The target is the flagellar protein FliJ from Hyphomicrobiales: MTAPDKKRLEAMRRIAELRRQLKQIEELRLARVMREEAEIDEKCVALIATLNDDTPLHGLFAGHMASRLKRLTEQRALLEPLKAQQIAAVMTEARHTRFAETMIDRLEVGVAAEEEKRQLESLVEGALARRRHASLA

The starting design is a 67-residue minibinder: SAIEALKRFIEENLNSDDDDDDGDVSDAIDPMLEVDLNSDDDDETIEALDVAWDALQKLLKRRLKRL

Folding the sequences together gives this model.
Amino acid sequence: MTAPDKKRLEAMRRIAELRRQLKQIEELRLARVMREEAEIDEKCVALIATLNDDTPLHGLFAGHMASRLKRLTEQRALLEPLKAQQIAAVMTEARHTRFAETMIDRLEVGVAAEEEKRQLESLVEGALARRRHASLA
Amino acid sequence: SAIEALKRFIEENLNSDDDDDDGDVSDAIDPMLEVDLNSDDDDETIEALDVAWDALQKLLKRRLKRL
């Protein structure tokens, strides 16, 4: 039981590490979507600030600025489903990681219990062997 | 088998330096990682992890570095 359980424990530790790495990949993908959102939001804020500025040229370029703002708003809306998809992917990998870590904990408890049992059995066998030796004398 | 799928994935990804789209790594590894290691008949999957571990680590670290 000890050798197969140790192999299963080591394999589960490797699975957990792979799951953590996959989670990190999904987290970085989510961060990229969030950076794209922030960049669009900054462009929108700057464009709105320009439209509110008291310069004489606003009237000449208002139609162009309105068209740019519309395009930015449409791009922003396209990011929402992508962001939701990445949040779900991160949560899925977080669940996989937690499951693997729970299995590691269970296997570690089992391995420790079997080691303690084997140590007790070895102590008892040694004591019985000493008694046999003493009685032959 | 899980071992043959893993070996094929590693060969395809190590022989290609083009790590372009969304690959990929997740989709190829996930079926193997769904194996329930509580079963006594999963020795084949455990051996596949031993054989492929270094290659998997190189692939994942390379992917993380590019993101």

The binder's second and third helices lie against a helical stretch of FliJ. There, the target's nonpolar Ala11, Met12, Ile15, Leu18 and Leu22 run among its positively charged Lys7, Arg8, Arg14 and Arg19.

Every structure and outcome here is computed, not measured. Each step alters the best design so far, called the template. Residues belong to the binder unless marked as the target's.

## Step 1: positions 24 and 33

With Asp24Thr and Leu33Val, is the binder predicted to become less sticky?

Result: Yes, far less, and the template stays. In helix 2, Asp24 has no steady partner, while Leu33 rests against target Ile15, Leu18 and Arg19. The variant cannot be placed reliably on FliJ. Valine may be too short for that patch, though either substitution could be responsible.

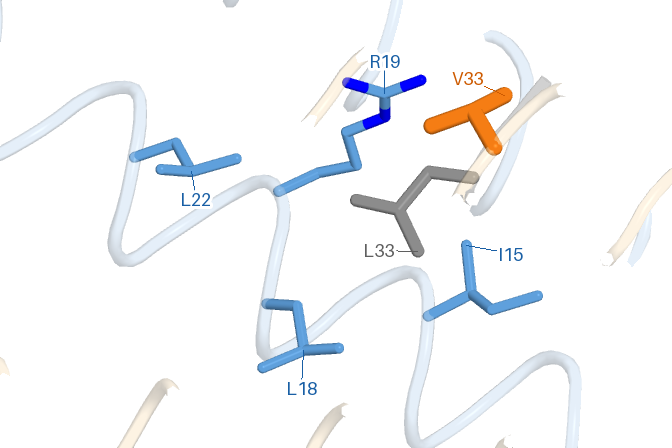
Leu33Val overlaid on the earlier pose, with the old side chain gray, the new one orange, and target Ile15, Leu18, Arg19 and Leu22 blue. Here and below, any dashes link polar atoms that lie close in one sampled model; some don't hold up in repeat predictions, and the text doesn't count them.

## Step 2: positions 29 and 30

Is Ile29Leu with Asp30Glu affinity-enhancing, affinity-reducing or neutral?

Result: Enhancing, by prediction, and this becomes the template. In helix 2, Leu29 reaches target Leu22, whereas isoleucine has no steady contact. Glu30 keeps the salt bridge to target Arg19 without aspartate's closeness to the negative target Glu93. Better packing and less repulsion may both contribute, although Leu56 leaves target Leu18.

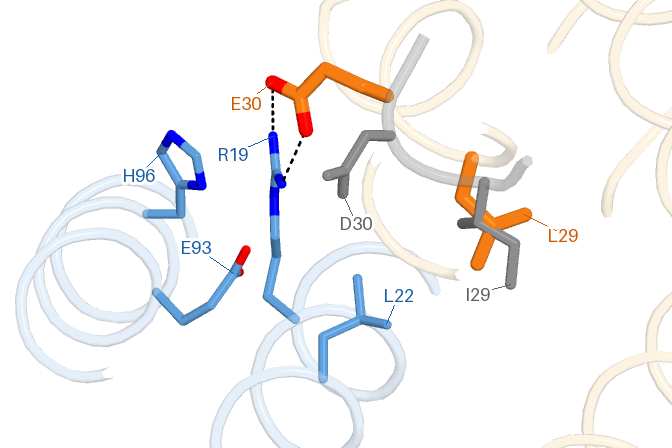
Asp30Glu and Ile29Leu beside target Arg19, Leu22, Glu93 and His96.

## Step 3: positions 25 and 57

Does Val25Ile with Gln57Ser improve predicted binding, or is it a liability?

Result: A large liability, so we discard it. Position 25 in helix 2 meets target Leu22 either way. In helix 3, Gln57 hydrogen-bonds to target Gln21, which the shorter serine only grazes. Losing that bond, along with Glu30's salt bridge, may outweigh new contacts elsewhere.

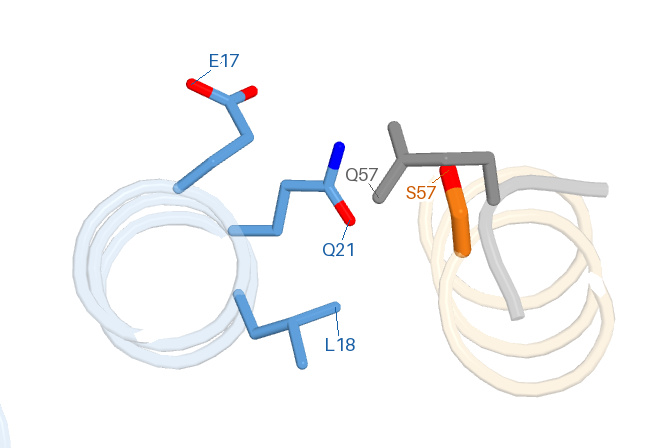
Gln57Ser with target Glu17, Leu18 and Gln21.

## Step 4: positions 26 and 33

How would you rate Ser26Leu with Leu33Glu: helps, hurts or neutral?

Result: It hurts predicted binding badly and is dropped. The binder shifts, and position 26 leaves target Leu22. Glu33 gives up leucine's packing for a salt bridge to target Arg19, while Glu30 loses its own. A charge probably suits the greasy patch around target Ile15 poorly.

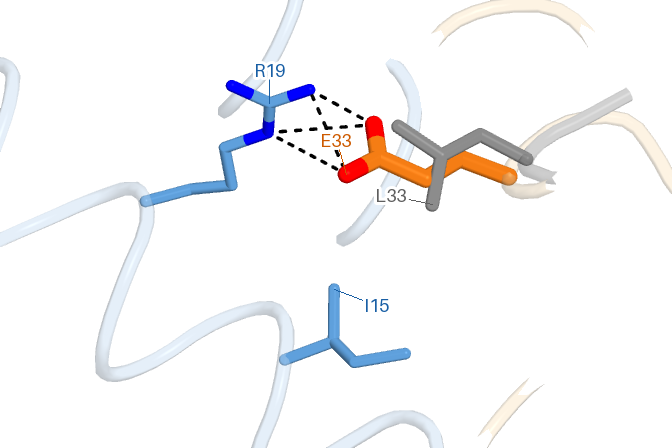
Leu33Glu near target Ile15 and Arg19, with the old binder overlaid on the new pose.

## Step 5: positions 46 and 57

Would we regret ordering Ile46Ala with Gln57Phe?

Result: Probably; modelled binding is far worse, and the template stands. No dependable pose emerges. In helix 3, alanine removes much of the side chain lying against target Lys7, Arg8 and Ala11, and phenylalanine cannot make glutamine's hydrogen bond to target Gln21. Either loss could matter.

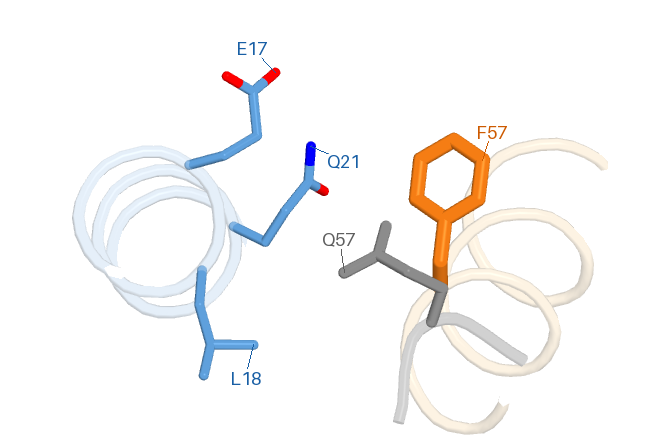
Gln57Phe beside target Glu17, Leu18 and Gln21.

## Step 6: position 36

Does Asp36Val make the binder less sticky?

Result: No, it is predicted to be stickier, and becomes the template. Neither residue at this helix 2 position holds the target steadily, so the effect seems indirect. The binder resettles, with Ser26 hydrogen-bonding to target Arg19 and His96. Meanwhile Glu30 loses its salt bridge, and Leu33 leaves target Leu18 and Arg19.

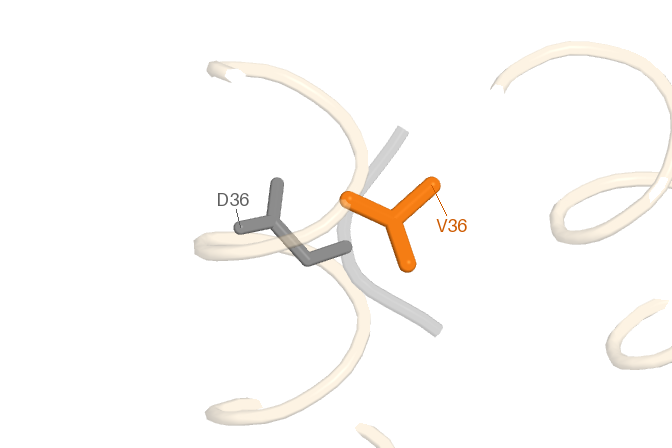
Asp36Val, with no target residue near enough to draw.

## Step 7: position 46

Where does Ile46Glu belong: enhancing, reducing or neutral?

Result: Neutral for predicted affinity, so isoleucine stays. Packing against target Lys7 and Arg8 gives way to a salt bridge with that lysine. Thr45 gains a hydrogen bond to target Arg8, and Leu49 trades target Ile15 for the same arginine. Gains and losses appear to cancel.

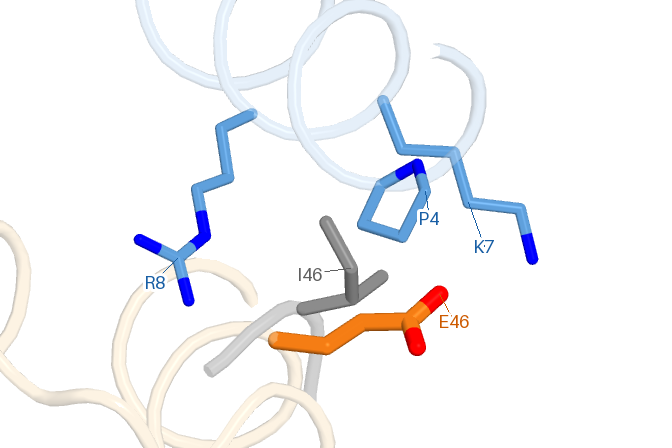
Ile46Glu with target Pro4, Lys7 and Arg8.

## Step 8: positions 34 and 67

Is Glu34Arg with Leu67Arg an improvement or a liability?

Result: A liability for computed binding, and we keep neither. In helix 2, Arg34 still touches target Phe99 but forfeits glutamate's salt bridge to target Arg106. At the binder's tail, leucine's packing against target Leu28 and Arg32 is replaced by a positive charge near that arginine. Both changes look electrostatically unfavorable.

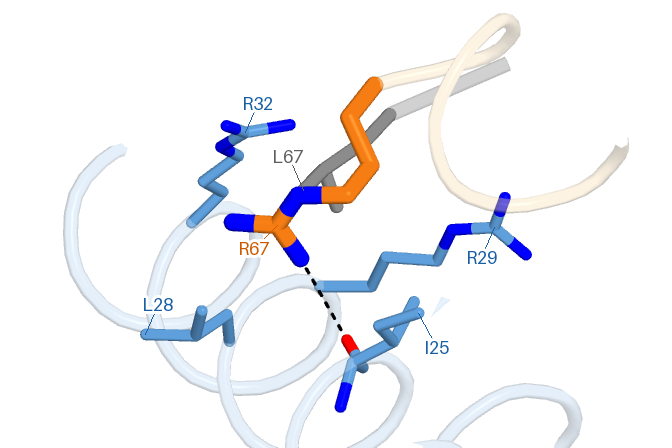
Leu67Arg among target Ile25, Leu28, Arg29 and Arg32.

## Step 9: positions 26 and 27

Does Ser26Asn with Asp27Lys help, hurt or do neither?

Result: It hurts predicted binding, and the template holds. In helix 2, Ser26 and Asp27 both hydrogen-bond to target His96. Asn26 bonds to target Arg19 and Glu93 but not the histidine, and Lys27 finds no lasting partner. The pose shifts and Leu37's backbone releases target Arg8, so the cost may be spread across the interface.

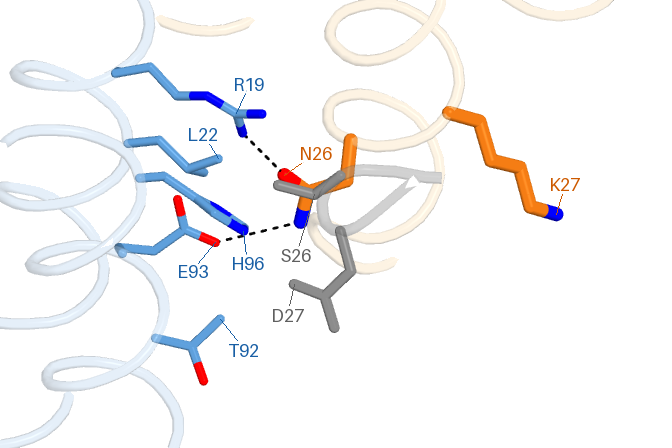
Ser26Asn and Asp27Lys near target Arg19, Glu93 and His96.

## Step 10: positions 30 and 34

Is Glu30Ser with Glu34Pro an order we would regret?

Result: No, predicted binding improves, and both enter the template. Glu30 leans on target His96 and Phe99; serine keeps the phenylalanine contact and hydrogen-bonds to target Arg19 and His96, although Ser26 loses its bond to the histidine. Pro34 gives up the bridge to target Arg106 but lays its nonpolar ring against target Phe99 and Met103. Either fit could explain the gain.

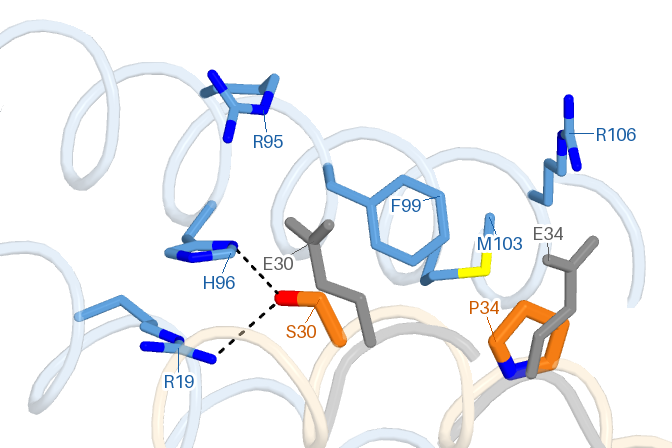
Glu30Ser and Glu34Pro with target Arg19, His96, Phe99, Met103 and Arg106.

## Step 11: positions 50 and 59

With Asp50Ser and Leu59Val, should we expect a less sticky binder?

Result: Yes, much less sticky in the model, so neither is kept. In helix 3, Asp50's salt bridge to target Arg14 becomes a hydrogen bond, and position 59 loses its light touch on target Leu22. The binder moves, breaking the bonds from Asp27 and Ser30 to target His96. The charge pair may help hold the pose.

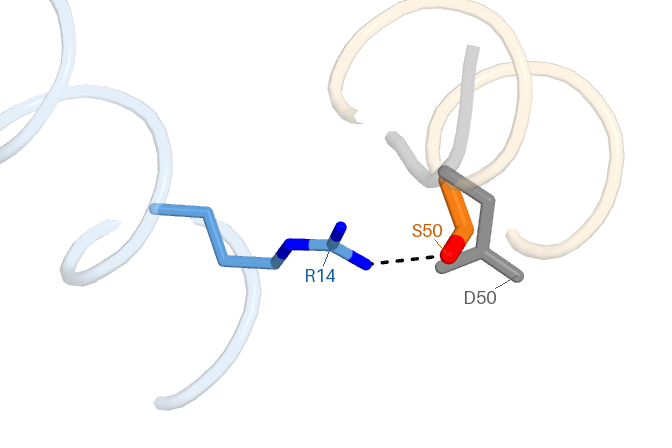
Asp50Ser and target Arg14, with the old binder overlaid on the new pose.

## Step 12: positions 22 and 46

Would you class Asp22Leu with Ile46Glu as enhancing, reducing or neutral?

Result: It sharply reduces predicted affinity and is set aside. The variant has no trustworthy placement. Ile46 lies against target Lys7 and Arg8, yet glutamate there is neutral in step 7. Suspicion therefore falls on Asp22Leu in helix 2, even though Asp22 has no steady target contact.

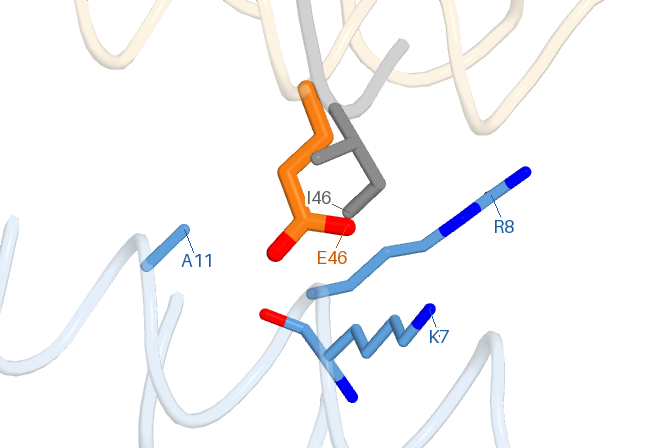
Ile46Glu overlaid on the earlier pose, near target Lys7, Arg8 and Ala11.

## Step 13: positions 49 and 64

Does Leu49Asn with Leu64Phe improve binding, or is it a liability?

Result: A severe predicted liability, and both leucines stay. In helix 3, Leu49 covers target Ala11 and Ile15, and Leu64 meets target Ile25. Asparagine may be too polar or phenylalanine too bulky, but the variant's pose is too uncertain to show new contacts.

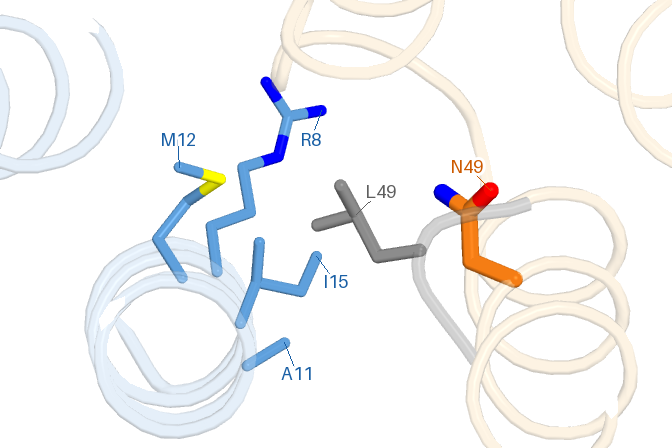
Leu49Asn overlaid on the earlier pose, with target Arg8, Ala11, Met12 and Ile15.

## Step 14: positions 22 and 47

What is your rating of Asp22Leu with Glu47Asp: helps, hurts or neutral?

Result: It greatly hurts modelled binding and is discarded. Neither Asp22 nor helix 3's Glu47 consistently touches FliJ, yet no convincing complex emerges. The contacts do not explain this.

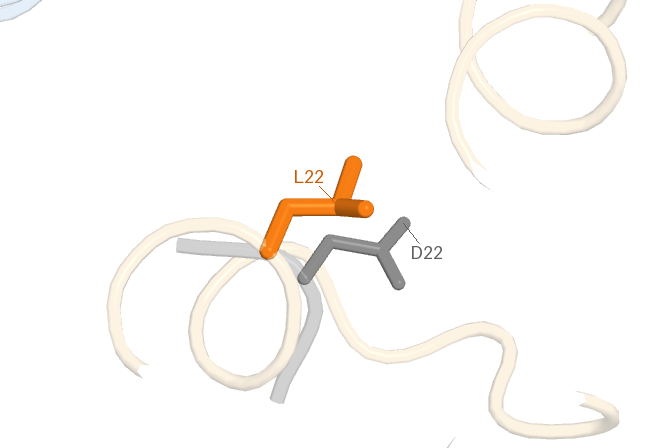
Asp22Leu overlaid on the earlier pose, with no target residue close enough to show.

## Step 15: positions 22 and 65

Would ordering Asp22Leu with Lys65Ala be cause for regret?

Result: Probably; predicted binding falls steeply, and the template is unchanged. Like Asp22, Lys65 in helix 3 has no steady partner on FliJ. Again the binder's placement is unresolved, and contacts offer no reason.

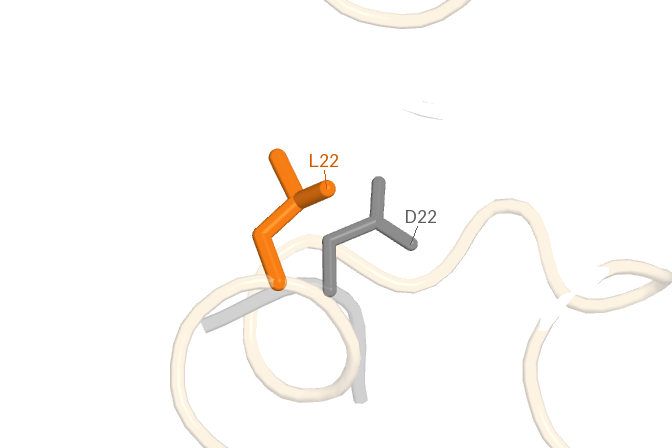
Asp22Leu set on the earlier pose, without nearby target residues.

## Step 16: positions 22 and 39

Do Asp22Leu and Ser39Ala leave the binder less sticky?

Result: Yes, far less by prediction, and neither carries forward. The backbone of Ser39, in a loop, bonds to target Arg8; the variant gives no reliable pose to compare. Every pairing with Asp22Leu fares this way, which implicates it, although it is not tested alone.

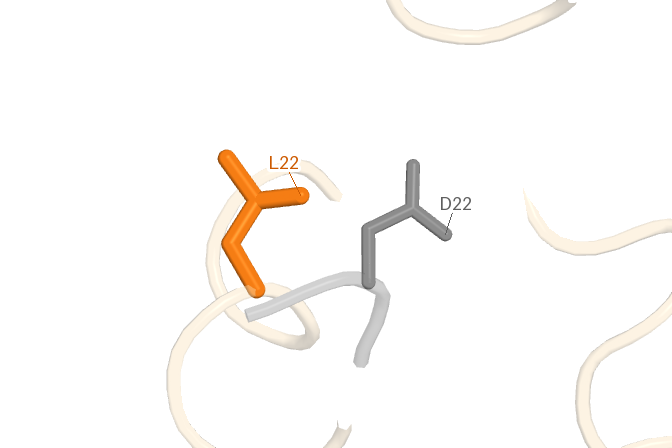
Asp22Leu superimposed on the earlier pose, with no target residue in range.

## Step 17: positions 29 and 39

Is Leu29Ile with Ser39Ala enhancing, reducing or neutral for affinity?

Result: Strongly reducing, as computed, so the template remains. Leu29 only brushes target Arg19, while isoleucine packs against it and target Leu18. However, position 39 loses its backbone bond to target Arg8, and the shifted pose separates Asp27 from target His96. The added packing apparently cannot repay the lost hydrogen bonds.

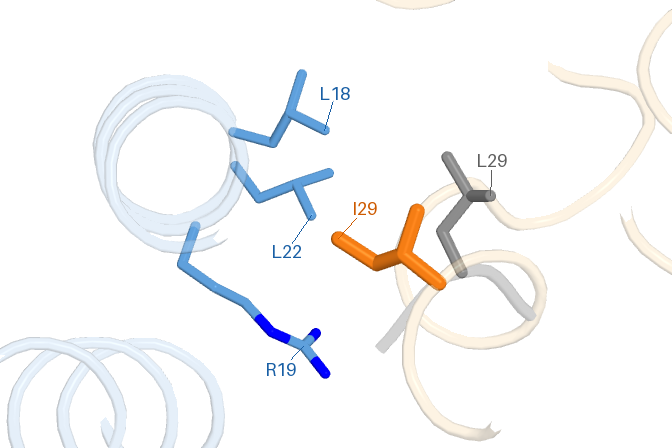
Leu29Ile near target Leu18, Arg19 and Leu22, with the old binder overlaid on the new pose.

## Step 18: positions 52 and 60

Is Ala52Val with Leu60Met a benefit or a liability?

Result: Neither; predicted binding is about the same, and we keep the template. In helix 3, valine settles against target Ile15, which alanine only skims. Met60 retains target Gln21 and Leu22 while exchanging target Ile25 for Leu18. This face seems to tolerate some nonpolar swaps.

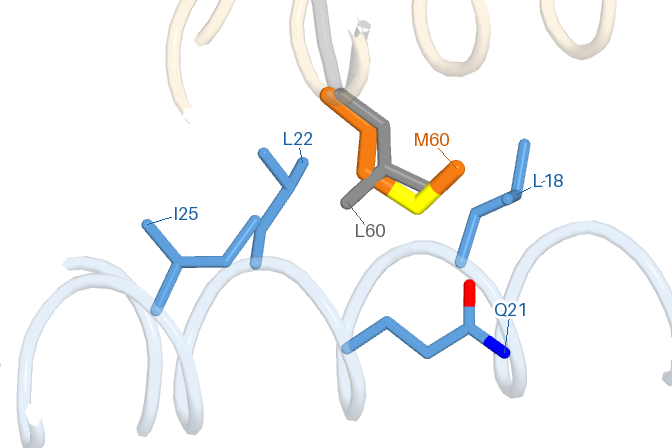
Leu60Met beside target Leu18, Gln21, Leu22 and Ile25.

## What FliJ asks of a binder

The best design comes from step 10 and is predicted to bind far better than the start. It carries Ile29Leu, Asp30Ser (by way of glutamate), Glu34Pro and Asp36Val.

Its sequence is: SAIEALKRFIEENLNSDDDDDDGDVSDALSPMLPVVLNSDDDDETIEALDVAWDALQKLLKRRLKRL

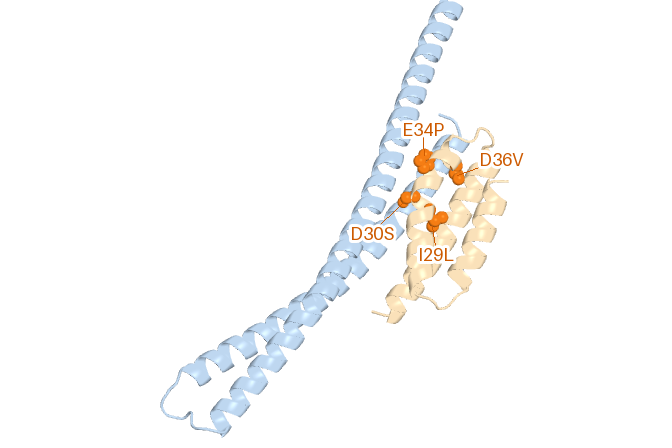
The final complex, with the target pale blue, the binder pale orange and side chains that differ from the start as orange spheres.

The predictions favor a long nonpolar face. Leu33, Leu37, Leu49 and Trp53 cover the region around target Met12 and Ile15, and Leu56, Leu60, Leu64 and Leu67 continue from target Leu18 to Leu28. Pro34 adds a compact contact with target Phe99 and Met103. Position 46 accepts either isoleucine or glutamate.

Around that face, they favor short polar side chains at positions 26, 27 and 30, forming hydrogen bonds around target Arg19 and His96. Acidic Asp42 and Asp50 pair with target Arg8 and Arg14, the backbones of Leu37 and Ser39 also hold target Arg8, and Arg63 pairs with target Glu26 and Glu93.

They disfavor shortening or charging Leu33, making Leu49 polar, placing positive charges at 27, 34 or 67, and the replacements tried for Ser39, Asp50 and Gln57, though each warning rests on paired substitutions. Positions without steady target contact matter too: the predictions prefer valine to aspartate at 36, and apparently aspartate to leucine at 22.